The target is a DUF192 domain-containing protein from Paracoccus.

Target sequence: MRGRIILGAWAVLAALVPPGARALDMACDPATAQIVTPEGKVINLAVEIADDFDERAHGLMGRKSLAPMSGMLFVYETPRPASFWMKNTLISLDMLFFDAAGVLRSVHPQARPLDLTPIAGAEPGDPHPERLLVLEIAGGEAARLGIGPGARLAHPAVPQDGAALPCR

Starting nanobody, numbered sequentially along the chain: QVKLQQSGGGLVQPGGSLRLSCAASESISNIHIWGWYRQAPGNQRELVATITFDGGTNYADSVKGRFTISRDNAKNTVYLQMNNLEPGDTAVYYCNLNLYVNARMGDSYWGQGTQVTVSS

All structures and outcomes here are computed rather than measured, and every statement about binding rests on a prediction of the interface.

## Candidate 1

N98L/S108V, in the binder's CDR3 loop, is predicted to bind worse than the starting design, which is the first reference. Asn98 hydrogen-bonds to Ser83 on a target strand, whereas leucine can offer only nonpolar contact, here with target Trp85 and Pro118. Val108 keeps the contacts of serine. Binder Tyr100 also loses its hydrogen bond to Ser83, so reduced polar pairing with this strand may contribute.

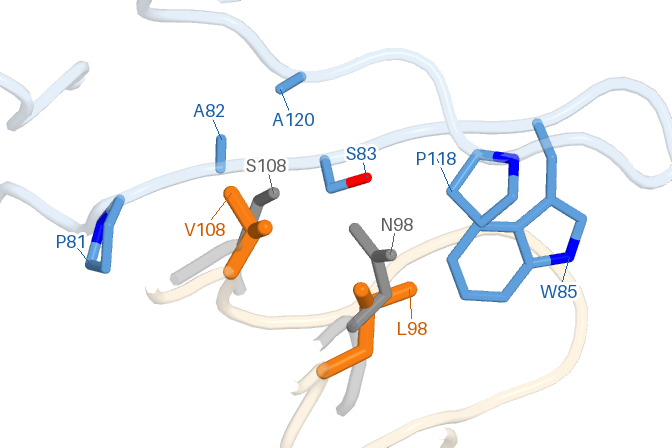
N98L/S108V near target Ser83, Trp85 and Pro118, with old side chains in gray, new ones in orange and target residues in blue. Each close-up shows one of several predicted models, with close polar atoms joined by dashes; the text goes by what most predictions agree on, which may be fewer bonds.

## Candidate 2

I33T/G106I is strongly disfavored by the calculation. No reliable bound arrangement emerges. In the reference, Ile33 of CDR1 rests against target Trp85 and Pro118, while the Gly106 backbone bonds to target Tyr76 and Ser83. Threonine offers less nonpolar surface, and the β-branched isoleucine could disturb that backbone pairing, but the two effects cannot be separated.

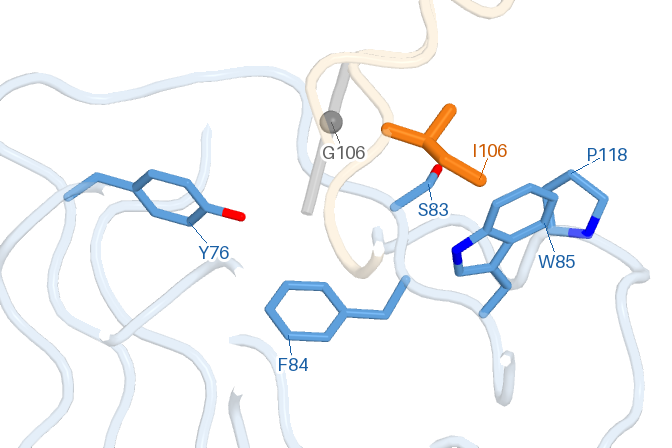
G106I beside target Tyr76, Ser83, Trp85 and Pro118.

## Candidate 3

With M105E/D107L, computed binding goes up. Met105 lies among target Arg56, Phe74, Tyr76 and Phe84. Glutamate gives up Phe74 but forms a salt bridge with Arg56, on a target helix, and a hydrogen bond to Tyr76, suggesting that this partly aromatic site rewards a carboxylate. Leu107 loses the aspartate's salt bridge to target Arg80, stays against Arg80 and Pro81, and adds a backbone hydrogen bond to Ser83. Both substitutions are carried into the new reference.

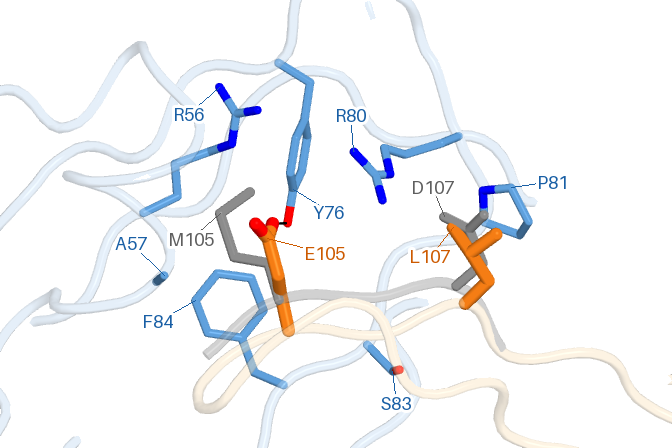
M105E/D107L with target Arg56, Tyr76, Arg80, Pro81 and Phe84.

## Candidate 4

N102I/L107V is predicted to bind worse than this reference. Asn102 touches both Phe53 and Ala57 on the target helix, but isoleucine reaches only Phe53, and binder Arg104 also loses Ala57. Val107 remains against target Arg80 and Pro81 without the backbone bond to Ser83. A looser fit at either site could account for the decline.

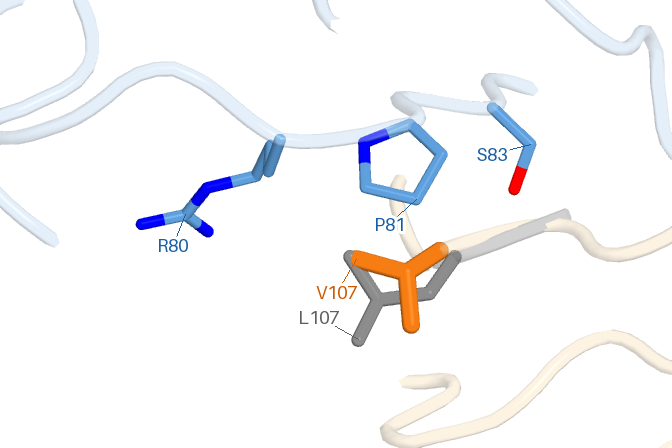
L107V next to target Arg80, Pro81 and Ser83.

## Candidate 5

The calculation disfavors A103S/E105V. Ser103 keeps the backbone hydrogen bond to target Trp85 and adds contact with Ala57. Val105 touches target Arg56, Phe74 and Phe84 but can form neither the salt bridge to Arg56 nor the hydrogen bond to Tyr76. Losing these polar interactions is the likelier cause, although the substitution is not tested alone.

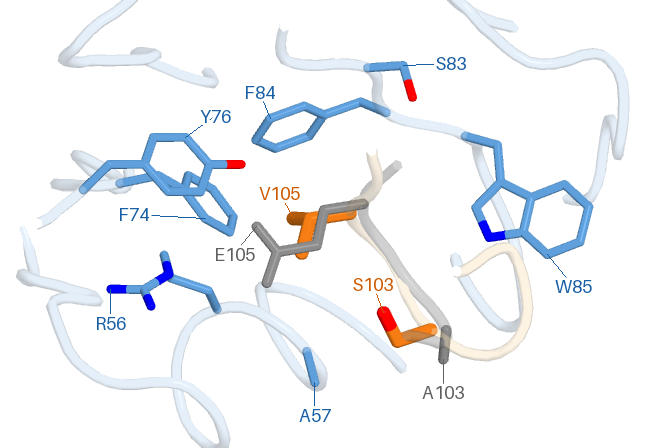
A103S/E105V among target Arg56, Ala57, Phe74, Tyr76 and Trp85.

## Candidate 6

Computed binding falls sharply with E105T/S108E. The binder cannot be placed with confidence. Threonine is too short and lacks the charge to reproduce the pairing of Glu105 with target Arg56. At position 108, a long, charged side chain replaces a serine that fits against target Ala120 while its backbone bonds to Pro81. Either change could be responsible.

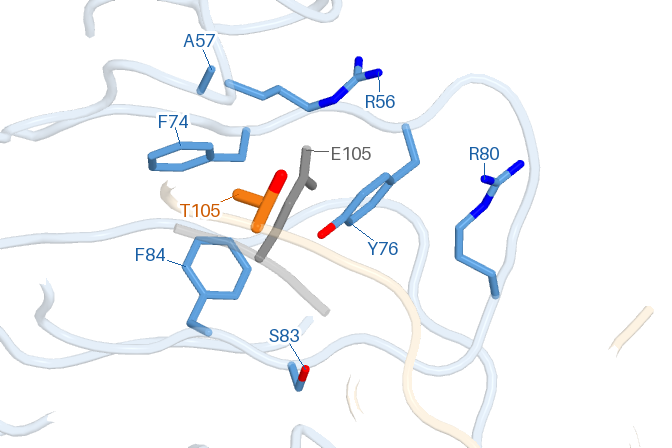
E105T with target Arg56, Phe74, Tyr76 and Phe84.

## Candidate 7

G106K/L107N is predicted to bind much worse. The modelled complex is too uncertain to assign contacts. In the reference, the backbones of both binder residues bond to target Ser83. Lysine would bring a charge near the largely nonpolar target Trp85 and Pro118, while asparagine offers Arg80 and Pro81 neither leucine's hydrophobic surface nor a negative charge. Both are plausible liabilities.

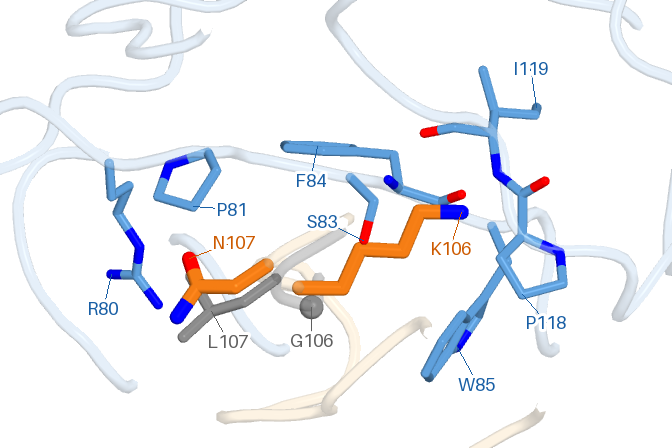
G106K/L107N laid onto the reference's pose, near target Arg80, Pro81, Ser83, Trp85 and Pro118.

## Candidate 8

For A103Y/Y109T, computed binding goes down. Tyr103 preserves the backbone bond to target Trp85 and extends to Met61 and Lys87. Thr109, however, has no persistent contact with the target, where the tyrosine it replaces leans on Pro81. Aromatic rings pair well with proline, and that loss may outweigh the added contacts.

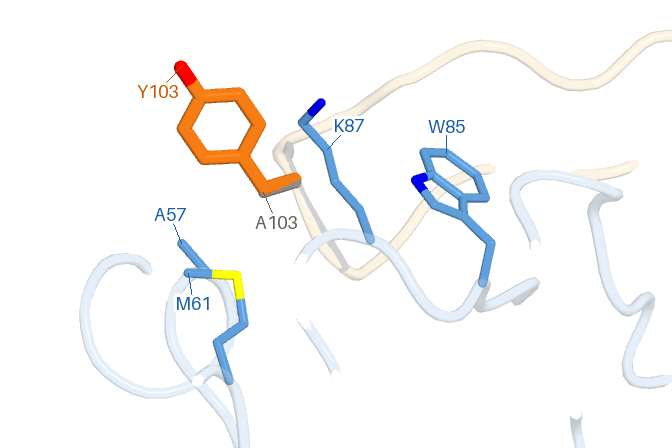
A103Y beside target Ala57, Met61, Trp85 and Lys87.

## Candidate 9

V101A/S108G is disfavored by the calculation. Ala101 still touches target Phe53, as valine does. Gly108 keeps the backbone bond to target Pro81 but has no side chain to meet Ala120. Binder Gly106 also loses a bond to target Ser83, while binder Tyr100 gains bonds to Ser83 and Phe84. Reduced packing and a more flexible loop may explain the net loss.

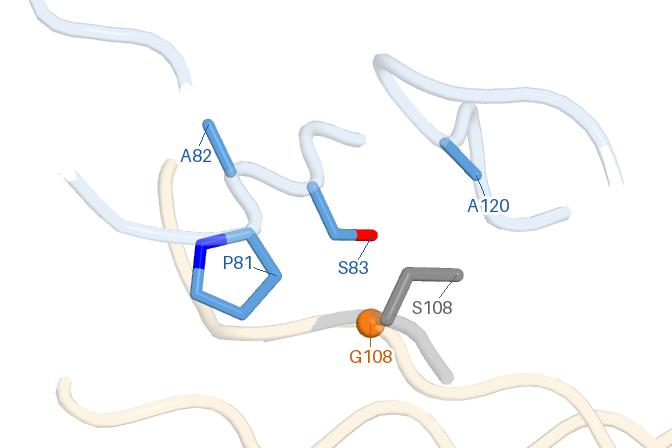
S108G with target Pro81, Ser83 and Ala120.

## Candidate 10

R104E/L107W lowers computed binding by a large margin. Arg104 forms a salt bridge with target Glu136 and hydrogen bonds to the Trp85 backbone. Glutamate loses all of these, retains only contact with target Ala57 and Met61, and probably meets repulsion from Glu136. Trp107 stays against target Arg80 and Pro81 but drops the backbone bond to Ser83. The charge reversal is the more evident suspect.

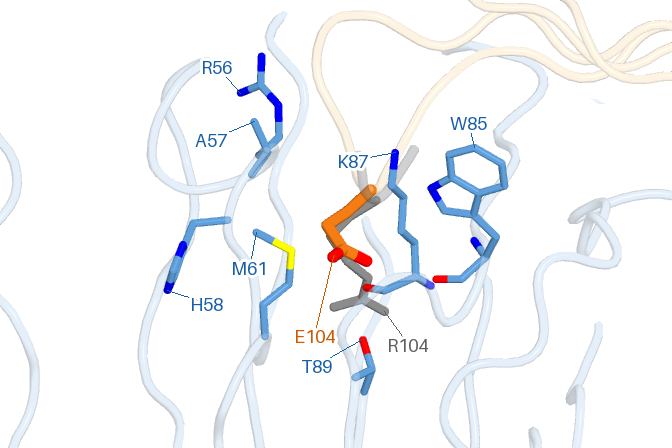
R104E amid target Ala57, His58, Met61 and Trp85.

## Candidate 11

The calculation strongly disfavors V101P/L107I. Pro101 only grazes target Phe53, and Ile107 keeps contact with Arg80 and Pro81 without the backbone bond to Ser83. Binder Arg104 and Gly106 also lose backbone bonds, to target Trp85 and Ser83 respectively. These scattered losses suggest that the rigid proline, the β-branched isoleucine or both shift CDR3 away from its preferred shape.

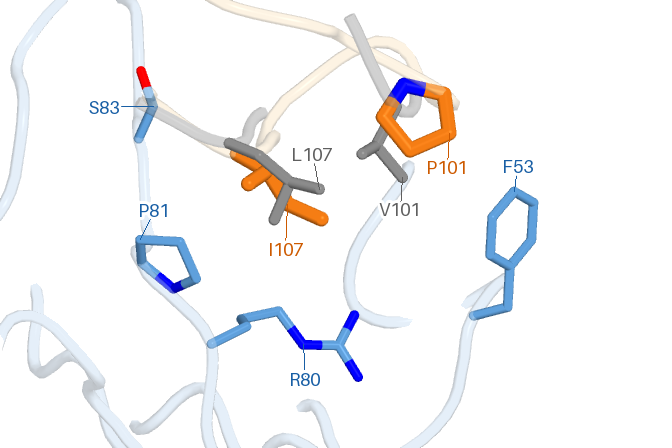
V101P/L107I with target Phe53, Arg80, Pro81 and Ser83.

## Candidate 12

N102D/G106V is predicted to bind far worse. No dependable binding geometry is found. Aspartate introduces a charge where Asn102 meets the nonpolar target Phe53 and Ala57. Valine, like isoleucine in candidate 2, branches next to a backbone that pairs with target Ser83. The parallel suggests that β-branching suits position 106 poorly, though both candidates carry a second substitution.

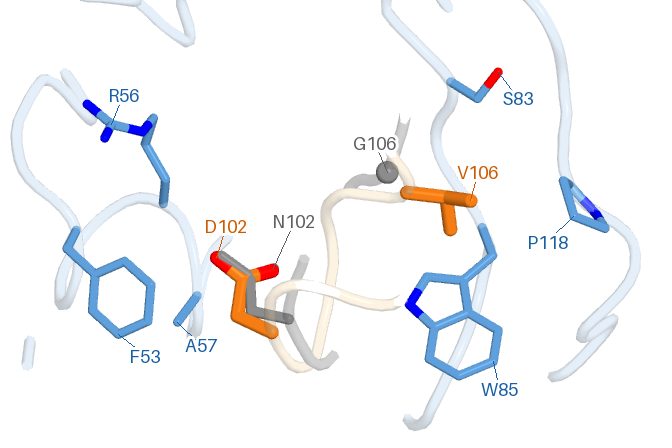
N102D/G106V near target Phe53, Ala57, Ser83 and Trp85.

## Candidate 13

With A103G/S108E, computed binding drops steeply. The binder's placement is again unresolved. Glycine could loosen the segment in which Ala103 bonds to target Trp85. Glu108 is shared with candidate 6, which fares similarly, pointing to a poor fit for glutamate beside target Ala120 without proving it.

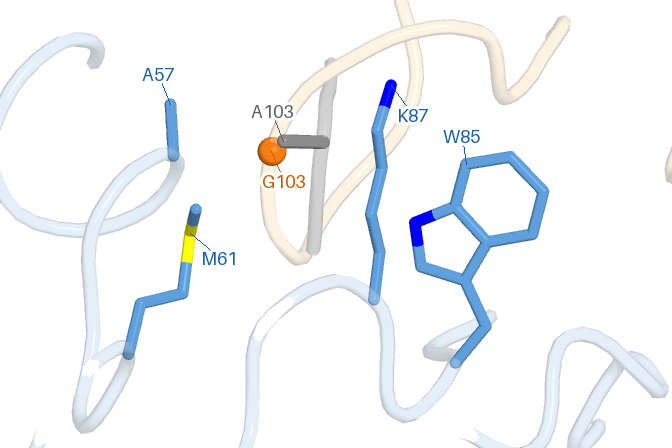
A103G with target Ala57, Met61, Trp85 and Lys87.

## Candidate 14

G106F/L107D is favored by the calculation. Phe106 keeps the backbone-to-backbone bond with target Ser83, gives up glycine's other bond to that residue, and lays its ring against Trp85 and Pro118. Binder Tyr100 leaves Trp85, while binder Ile33 regains it. Asp107 restores the starting residue and its salt bridge to target Arg80. Aromatic packing and charge pairing may both contribute, and the result shows that position 106 can accept a large side chain. This candidate becomes the reference.

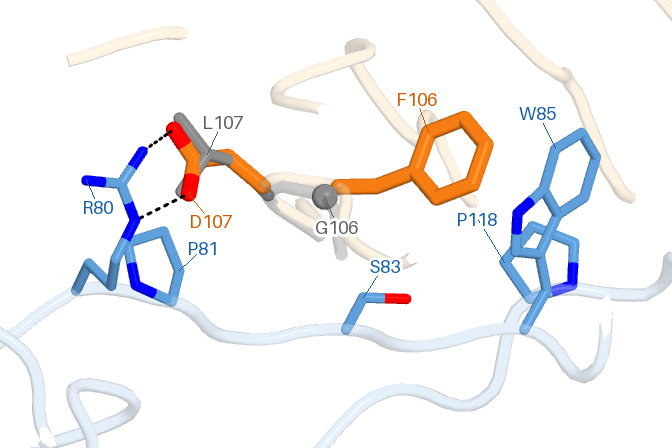
G106F/L107D beside target Arg80, Pro81, Ser83, Trp85 and Pro118.

## Candidate 15

F106L/Y109P is predicted to bind much worse than the updated reference. The calculation yields no trustworthy complex. Leucine removes the ring that meets target Trp85 and Pro118. Proline removes the tyrosine that covers target Pro81 and also constrains the backbone near the end of CDR3, which could misalign the neighboring binder residues.

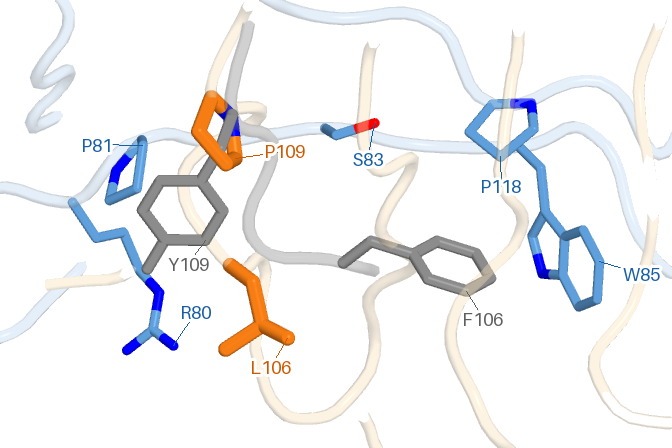
F106L/Y109P laid onto the reference's pose, near target Pro81, Ser83, Trp85 and Pro118.

## Candidate 16

F106L/S108R brings a large decrease in computed binding. Leu106 keeps the same target partners as phenylalanine, so it does not by itself preclude a bound arrangement. Arg108 touches target Ser83 and Ala120 but loses the backbone bond to Pro81. Binder Asp107 also leaves Pro81, and binder Asn98 loses its hydrogen bond to Ser83. The bulky arginine may displace this stretch, although a cost from losing the aromatic ring cannot be excluded.

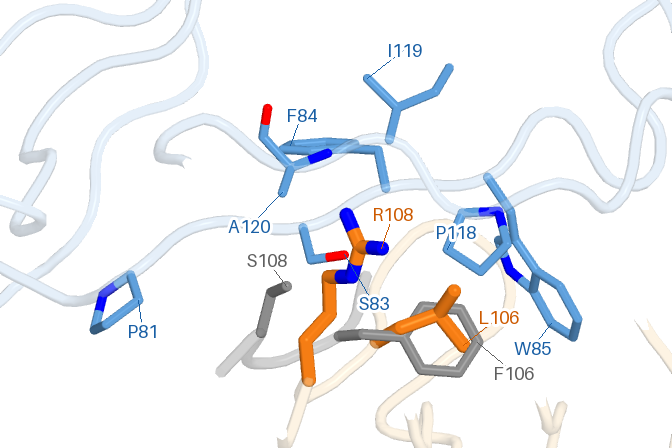
F106L/S108R with target Pro81, Ser83, Trp85, Pro118 and Ala120.

## Final design and target preferences

Candidate 14 is the best design overall. It differs from the start by M105E/G106F, position 107 having returned to aspartate. It is predicted to bind far better than the starting design, and its interface is modelled with confidence.

Final sequence: QVKLQQSGGGLVQPGGSLRLSCAASESISNIHIWGWYRQAPGNQRELVATITFDGGTNYADSVKGRFTISRDNAKNTVYLQMNNLEPGDTAVYYCNLNLYVNAREFDSYWGQGTQVTVSS

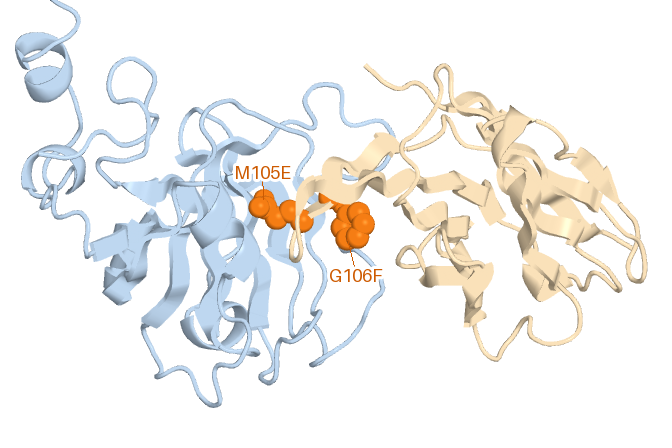
The whole final complex, with the target in pale blue, the binder in pale orange and the M105E/G106F side chains as orange spheres.

The predictions favor a CDR3 that runs along the target from Pro81 to Trp85, held by backbone hydrogen bonds from binder positions 103, 104, 106 and 108. Around this pairing, they favor complementary charges: binder Arg104 for target Glu136, Glu105 for Arg56 and Tyr76, and Asp107 for Arg80, although leucine is also accommodated at 107.

Target Trp85 and Pro118 appear to want nonpolar cover, supplied by binder Phe106 and Ile33. The preferred design also keeps Asn98 as a polar partner for target Ser83, Val101 and Asn102 toward the target helix, a small Ala103, Ser108 against target Ala120, and Tyr109 over target Pro81. Framework residues Arg45, Tyr94 and Trp110 meet the target's Ala120 to Pro124 loop, but their importance is untested.

The calculations argue against an acidic residue at binder position 104, short neutral residues at 105, β-branching at 106 or 107, long charged side chains at 108, and proline or added glycine at the CDR3 positions tried. Because every candidate carries two substitutions, these position-level preferences remain inferences.